Substitutions in a nanobody designed against a bacterial excisionase-family protein

The target is a bacterial DNA binding domain-containing protein of the excisionase family.

Target sequence: MTEEKSENLDLLSAEEAAVYLGFSVDYIYRLARANRIPHVTFGRRFIFRKTDLYNWVGTMVQGA

Starting nanobody (VHH) sequence, numbered sequentially along the chain: EVQLLESGGGEVQPGGSLRLSCAASGFTISNSVMSWYRQAPGKQREWVSVIFPAGDTRYAESVKGRFTISRDNAKNTLYLQMSSLRAEDTAVYYCTSLQYDEDESLDLYVYWGQGTLVTVKP

The predicted pose of the binder on its target:
Amino acid sequence: MTEEKSENLDLLSAEEAAVYLGFSVDYIYRLARANRIPHVTFGRRFIFRKTDLYNWVGTMVQGA
Amino acid sequence: EVQLLESGGGEVQPGGSLRLSCAASGFTISNSVMSWYRQAPGKQREWVSVIFPAGDTRYAESVKGRFTISRDNAKNTLYLQMSSLRAEDTAVYYCTSLQYDEDESLDLYVYWGQGTLVTVKP
């Protein structure tokens, strides 16, 4: 009975993250391998939190 | 060529409403992450809202419950419905699109419109 169950409802596979962002799945994998997109490595898989992706999108526009 | 053209800004009384539009060309808005940002005089740009390709939406805490992002895919147009406007909402509002090129580096590109001014009278 931990908050981890609530957070697991926001977890995306690479395929789901691709649909969420409008990228190809291959591009998602390449970003994750290059550590250019927020992700969690679980075994051989990349897992993506929606909250992290949303925050990440917001930070891209603050660059300059 | 990606282009974004905002419109719908103007002067409004506190508590009033406005709807901003962003006409997009050179890409299909339903395939891209689309956002609104704003910049008040003398301040840094701040994120306002985002809509993702699948339709999920998010809002900055300062506008949550007052602003609604939406799109009309047939018109390739993004909207920001603003209500309960306050003096601190006075800013130039910008439409943005997140783009990438599959055949290039891992660079991501953010395209900006020229902005539309919203003034909420004191």

All structures and outcomes here are computed predictions about the binding interface, not measurements.

Does p.Leu98Gly raise, lower or preserve binding? The binder's Leu98, in the CDR3 loop, rests against target Phe23, Val57 and Met60.

Result: It sharply lowers predicted binding, and the starting design remains the current lead. No reliable bound arrangement emerges. Glycine has no side chain, so it probably leaves a gap among these hydrophobic target residues.

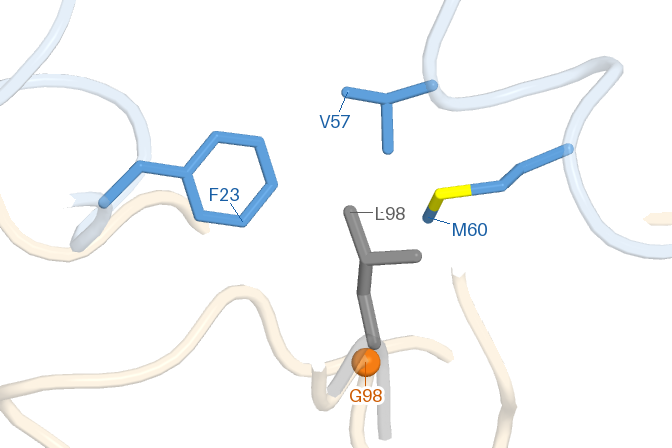
The p.Leu98Gly site, with the old side chain in gray, the new residue in orange, and target Phe23, Val57 and Met60 in blue. The close-ups each come from a single predicted structure, whose polar contacts are dashed; the text follows the consensus of the predictions, so the two can differ.

Does p.Val110Pro make the nanobody bind better? Its CDR3 residue Val110 touches target Val61.

Result: Yes, predicted binding goes up, and this design becomes the current lead. Pro110 still touches target Val61, now joined by binder Thr96 and Leu98, and binder Tyr37 reaches target Gln62. Binder Leu98 loses target Phe23, and a backbone hydrogen bond to target Arg36 disappears. Proline restricts the backbone, which may settle the loop against the target helix.

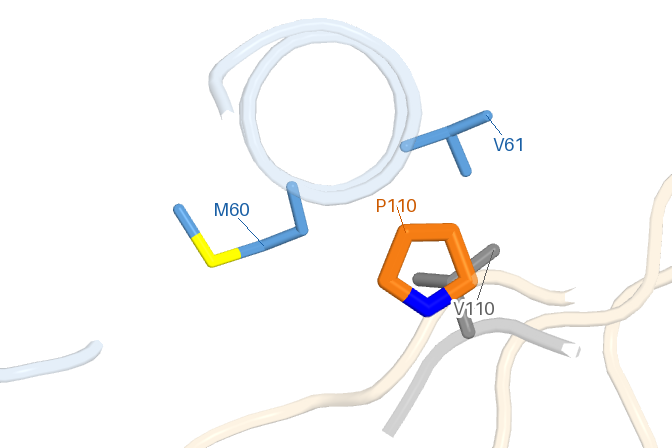
The p.Val110Pro site with target Met60 and Val61.

What is the binding outcome of p.Tyr100Leu? In the binder's CDR3, Tyr100 lies against target Phe23 and Tyr27 and hydrogen-bonds to the backbone of target Ser24.

Result: A predicted reduction, so the substitution is dropped. Leucine keeps both aromatic neighbours but has no hydroxyl for the hydrogen bond. Binder Glu102 also loses target Ser24, Tyr27 and Arg30, suggesting that position 100 helps place the adjoining stretch of loop.

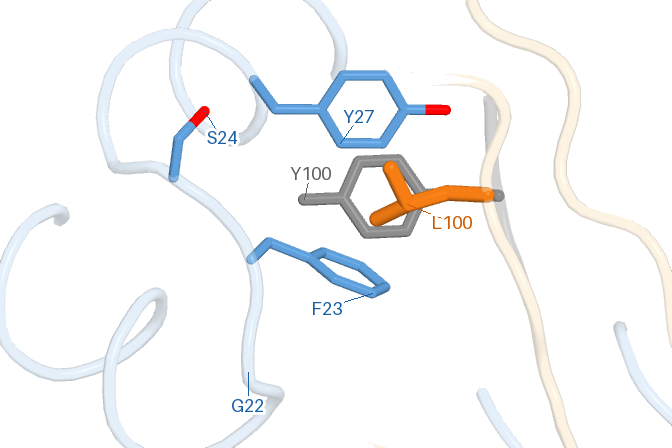
The p.Tyr100Leu site with target Gly22, Phe23, Ser24 and Tyr27.

How does p.Asp56Gln affect complex formation? The binder's Asp56, in CDR2, touches target Tyr20 and hydrogen-bonds to it.

Result: Complex formation is predicted to be essentially unaffected, and the current lead keeps Asp56. Glutamine stays against target Tyr20 without the hydrogen bond, so that bond probably contributes little.

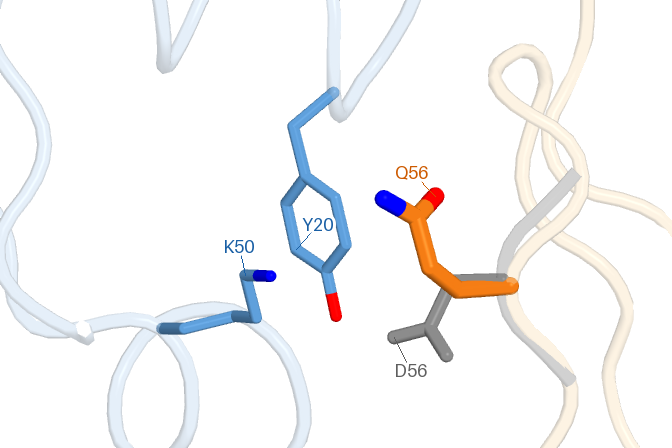
The p.Asp56Gln site with target Tyr20 and Lys50.

Are p.Tyr100Pro and p.Leu108Pro together positive, negative or null for affinity? In CDR3, binder Tyr100 contacts target Phe23, Tyr27 and the Ser24 backbone, while binder Leu108 sits among target Phe23, Tyr27, Trp56 and Met60.

Result: Positive, by prediction, and both prolines join the current lead. Pro100 retains target Phe23 and Tyr27, and Pro108 retains target Phe23, Trp56 and Met60. Hydrogen bonds to target Ser24 are lost. Binder Asp101 takes over from Asp107 in making a backbone hydrogen bond to target Tyr27, and Asp107 reaches target Met60. The prolines may stiffen the loop in a suitable shape, though neither can be credited alone.

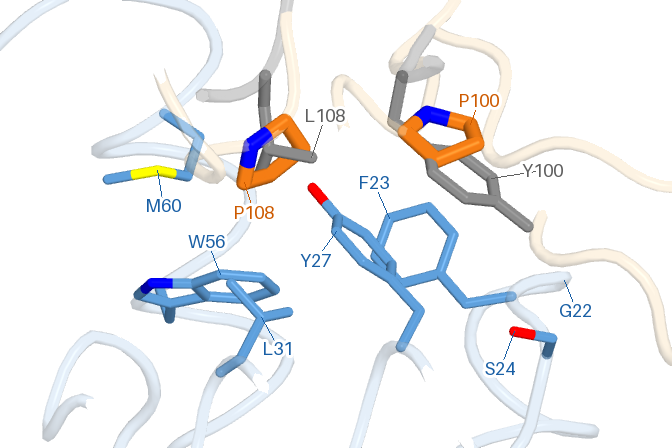
The p.Tyr100Pro and p.Leu108Pro sites with target residues including Phe23, Tyr27, Trp56 and Met60.

Does p.Pro108Val raise, lower or preserve binding? The binder's Pro108 nestles against target Phe23, Trp56 and Met60.

Result: It greatly lowers predicted binding, so proline stays. Valine trades target Phe23 for Tyr27 and Leu31. Binder Glu102 loses a salt bridge to target Arg30, and binder Leu106 a backbone hydrogen bond to target Tyr27. Since valine is also hydrophobic, the likely cost is a change in loop shape.

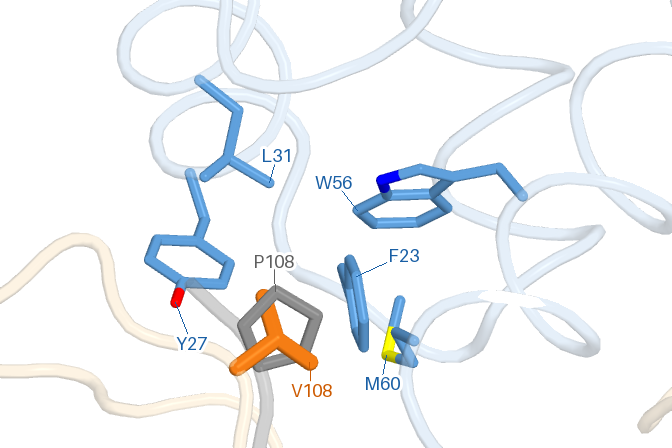
The p.Pro108Val site with target Phe23, Tyr27, Leu31, Trp56 and Met60.

Does p.Arg58Asp make the nanobody bind better? Its CDR2 residue Arg58 leans on target Tyr54.

Result: Yes, binding is expected to rise, and Asp58 is carried into the current lead. Aspartate keeps the contact and adds a hydrogen bond to target Tyr54. Binder Trp47 loses that tyrosine, while binder Leu98 regains target Phe23. A carboxylate is a good acceptor for a tyrosine hydroxyl, which plausibly explains the gain.

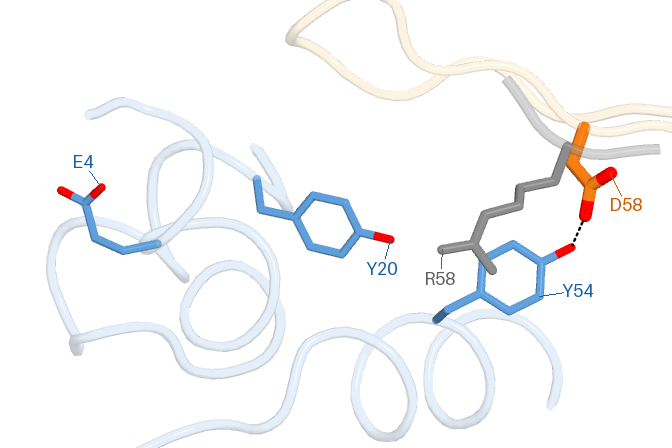
The p.Arg58Asp site with target Glu4, Tyr20 and Tyr54.

What is the binding outcome of p.Phe52Gly? The ring of binder Phe52, in CDR2, meets target Tyr20 and Tyr54.

Result: A large predicted reduction, and the current lead is unchanged. Glycine makes no lasting contact, and the nanobody docks differently. Binder Pro53 leaves target Tyr20, and binder Tyr37 moves from target Val61 and Gln62 to Tyr54, Val57 and Gly58. The ring probably helps fix the binder's orientation.

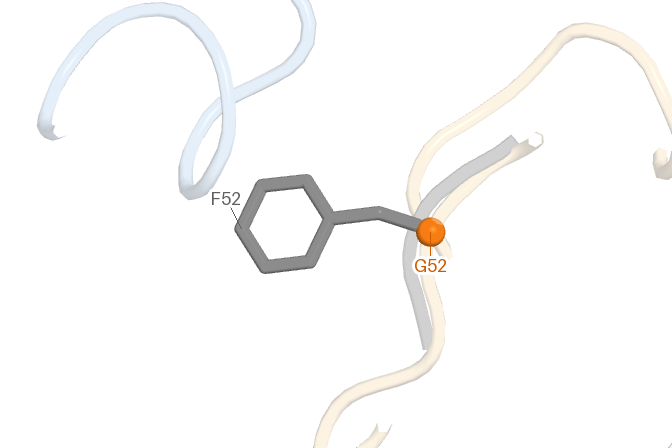
The p.Phe52Gly site, with the previous binder overlaid on the new pose and no target residue near enough to draw.

How do p.Phe52Trp and p.Pro100Leu together affect complex formation? Binder Phe52 touches target Tyr20 and Tyr54, and binder Pro100 touches target Phe23 and Tyr27.

Result: Complex formation is predicted to be strongly disfavoured, and neither substitution is kept. Tryptophan adds target Val57, but leucine loses target Phe23. Binder Asp101 and Glu102 lose their backbone hydrogen bonds to target Tyr27 and Arg30, respectively. This resembles the earlier Leu100 design, although the bulkier tryptophan may share responsibility.

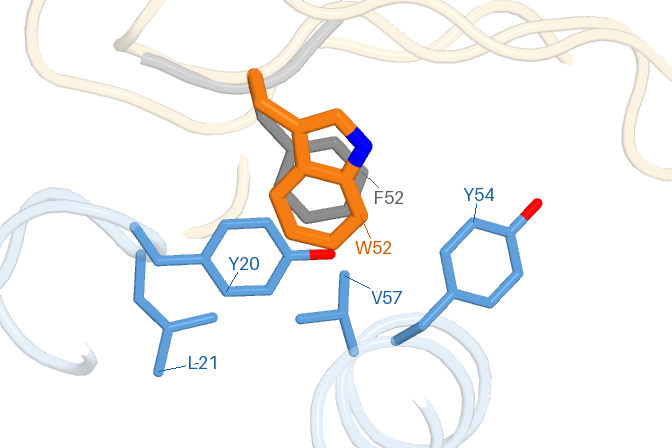
The p.Phe52Trp site with target Tyr20, Leu21, Tyr54 and Val57.

Is p.Val33Ile positive, negative or null for affinity? The binder's Val33, in CDR1, contacts target Leu21.

Result: Null, as modelled, so the current lead keeps valine. The longer isoleucine holds target Leu21 and also reaches Val57, while binder Leu98 loses target Phe23. The gain and loss may cancel.

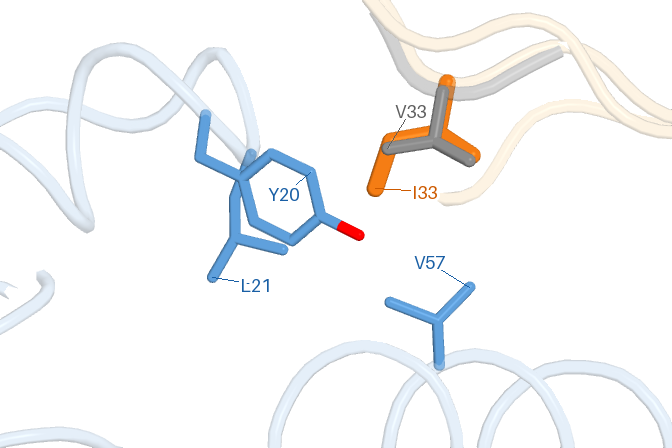
The p.Val33Ile site with target Tyr20, Leu21 and Val57.

Does p.Pro108Ile raise, lower or preserve binding? In the current lead, the Pro108 ring adjoins target Phe23, Trp56 and Met60.

Result: It lowers computed binding by a wide margin and is set aside. Isoleucine keeps those partners and adds target Tyr27 and Leu31, and binder Asp107 gains a backbone hydrogen bond to that tyrosine. The contacts do not explain the drop, which may reflect the loss of proline's backbone constraint.

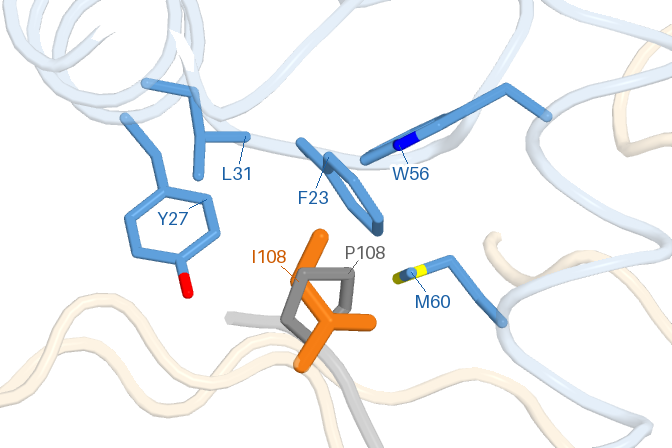
The p.Pro108Ile site with target Phe23, Tyr27, Leu31, Trp56 and Met60.

Does p.Pro110Val, which restores the starting residue, make the nanobody bind better? Its Pro110 rests on target Val61.

Result: No, it is predicted to bind worse, and Pro110 remains. Valine touches target Val61 and Ala64, but binder Tyr37 loses target Gln62 and binder Leu98 loses target Val61. Both contacts arrived with Pro110, supporting the idea that it positions other binder residues.

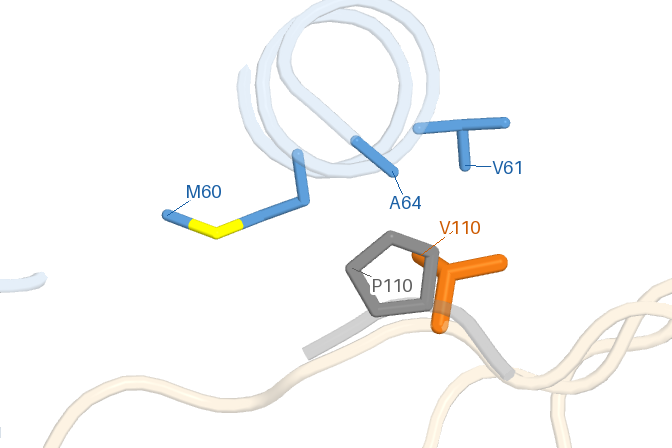
The p.Pro110Val site with target Met60, Val61 and Ala64.

What is the binding outcome of p.Pro110Trp? This replaces the same CDR3 proline beside target Val61.

Result: A reduction in modelled binding, so the current lead stands. Tryptophan instead lies against target Val57 and Met60, hydrogen-bonding to the Val57 backbone. Binder Ser105 gains a backbone hydrogen bond to target Arg36, but binder Tyr37 and Leu98 lose the same contacts as with valine, and binder Pro53 loses target Leu21. A larger surface apparently cannot replace the fit that proline provides.

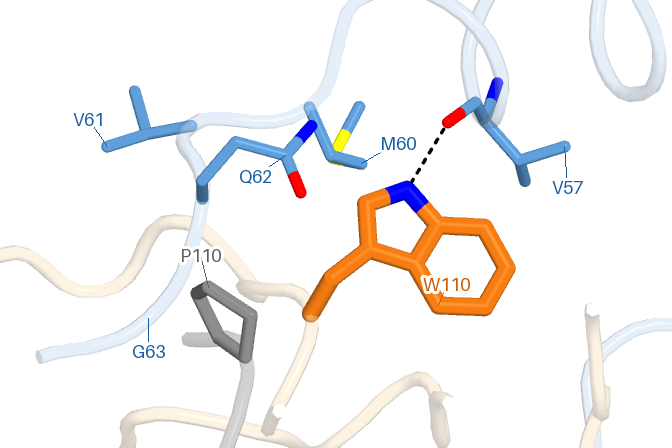
The p.Pro110Trp site with target Val57, Met60, Val61, Gln62 and Gly63.

How do p.Val33Thr and p.Asp58Lys together affect complex formation? Binder Val33 touches target Leu21, while binder Asp58 contacts and hydrogen-bonds to target Tyr54.

Result: The complex is predicted to be much less favoured, and both substitutions are dropped. Threonine hydrogen-bonds to the backbone of target Leu21 in place of the hydrophobic contact. Lysine touches target Tyr54 and Gly58 without a hydrogen bond. Binder framework residues Tyr37 and Trp47 rearrange their contacts, and binder Leu98 loses target Val57 and Val61. Either substitution could be responsible.

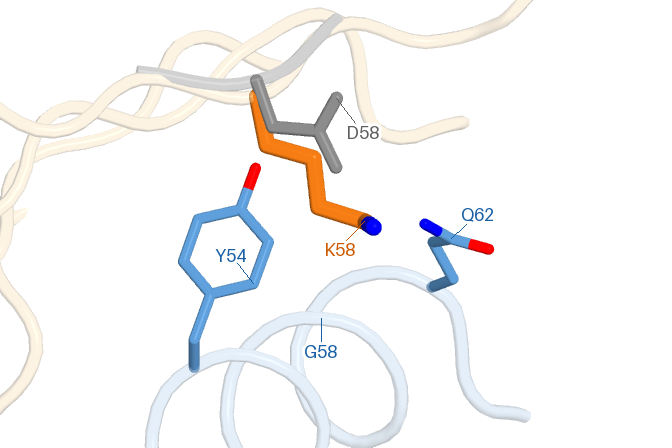
The p.Asp58Lys site with target Tyr54, Gly58 and Gln62, the previous binder overlaid on the new pose.

Is p.Pro108Arg positive, negative or null for affinity? The partners of binder Pro108 are target Phe23, Trp56 and Met60.

Result: Strongly negative, by prediction, and proline is retained. The binder cannot be placed with confidence, so its new contacts are unknown. A long, charged side chain is probably hard to accommodate on this hydrophobic surface, and the backbone constraint is also gone.

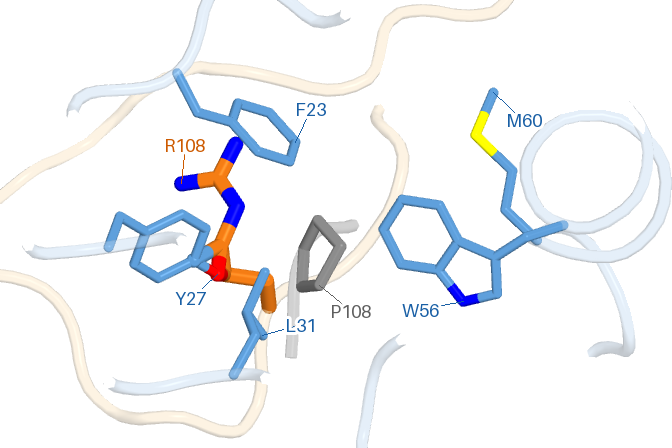
The p.Pro108Arg site with target Phe23, Tyr27, Leu31, Trp56 and Met60.

Does p.Ile29Val raise, lower or preserve binding? The binder's Ile29, in CDR1, has no consistent contact with the target.

Result: It preserves predicted binding, and the current lead keeps isoleucine. Valine makes no consistent contact either, so this small trim probably leaves the interface undisturbed.

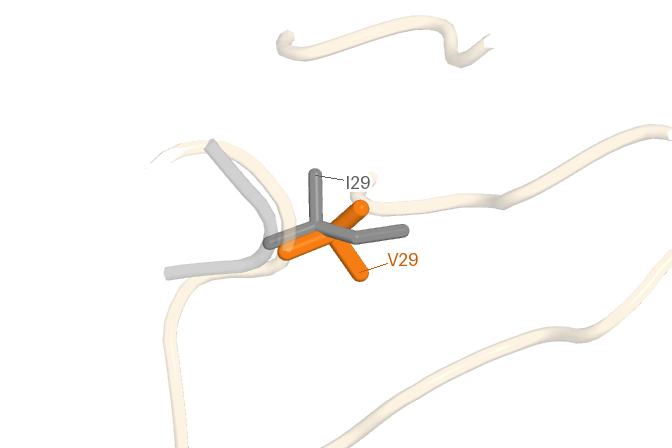
The p.Ile29Val site, with no target residue near enough to draw.

Does p.Pro100Gly make the nanobody bind better? Its CDR3 residue Pro100 lies against target Phe23 and Tyr27.

Result: No, it is expected to bind far worse, so Pro100 stays. Glycine only grazes those residues. Binder Pro108 gains target Tyr27 and Leu31, but binder Tyr37, Pro53 and Leu98 lose target Gln62, Leu21 and Val61, respectively. Removing the ring likely costs both hydrophobic surface and loop rigidity.

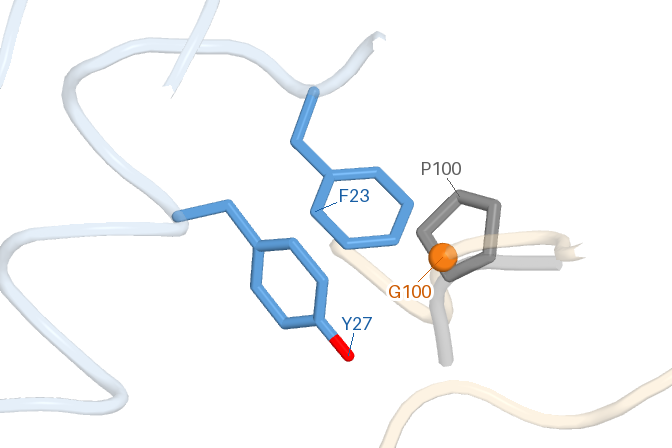
The p.Pro100Gly site with target Phe23 and Tyr27.

What is the binding outcome of p.Leu98Tyr with p.Leu106Glu? In CDR3, binder Leu98 touches target Phe23, Val57, Met60 and Val61. Binder Leu106 sits among target Tyr27, Arg30, Leu31 and Arg36, with a backbone hydrogen bond to that tyrosine.

Result: A large predicted reduction, and neither substitution is adopted. No dependable complex is modelled. Tyrosine may crowd the hydrophobic patch, and glutamate may replace leucine poorly despite the nearby target arginines, but their effects cannot be separated.

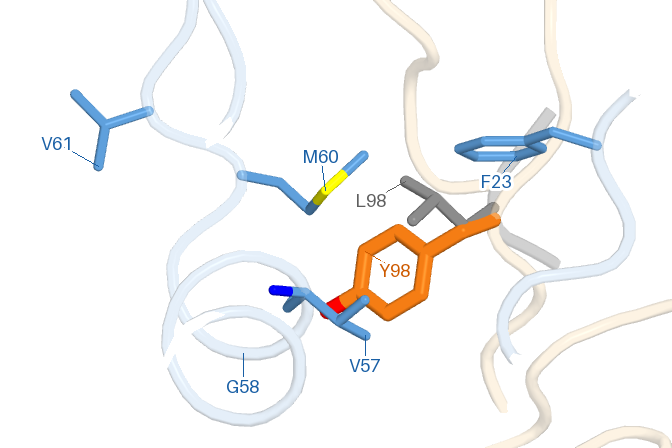
The p.Leu98Tyr site with target Phe23, Val57, Gly58, Met60 and Val61.

The best design overall carries p.Arg58Asp, p.Tyr100Pro, p.Leu108Pro and p.Val110Pro. It is predicted to bind far better than the starting design, and its interface is modelled with confidence.

Final sequence: EVQLLESGGGEVQPGGSLRLSCAASGFTISNSVMSWYRQAPGKQREWVSVIFPAGDTDYAESVKGRFTISRDNAKNTLYLQMSSLRAEDTAVYYCTSLQPDEDESLDPYPYWGQGTLVTVKP

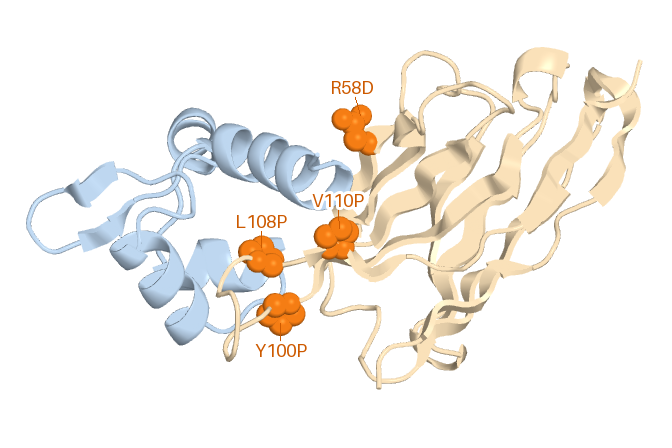
The whole final complex, with the target in pale blue, the binder in pale orange and the side chains that differ from the start as orange spheres.

What does this target want from a binder? The predictions favour a compact, constrained CDR3 covering the hydrophobic surface of target Phe23, Tyr27, Trp56, Val57, Met60 and Val61. In the binder, that means leucine at 98 and proline at 100, 108 and 110. Alongside them, binder Leu106 lies against the target helix bearing Tyr27 and Leu31, and binder Asp107 forms a salt bridge with target Arg36, though neither is tested alone.

Around target Tyr20 and Tyr54, the predictions favour a binder with an aromatic phenylalanine at 52 and a hydrogen-bonding aspartate at 58. Valine or isoleucine at binder position 33 suits target Leu21, and binder positions 29 and 56 tolerate the modest changes tried.

The predictions argue against glycine at binder positions 52, 98 and 100, and against replacing the CDR3 prolines, whether with arginine at 108 or with hydrophobic side chains that reach more of the target. Here, the shape of the loop appears to matter more than added contact.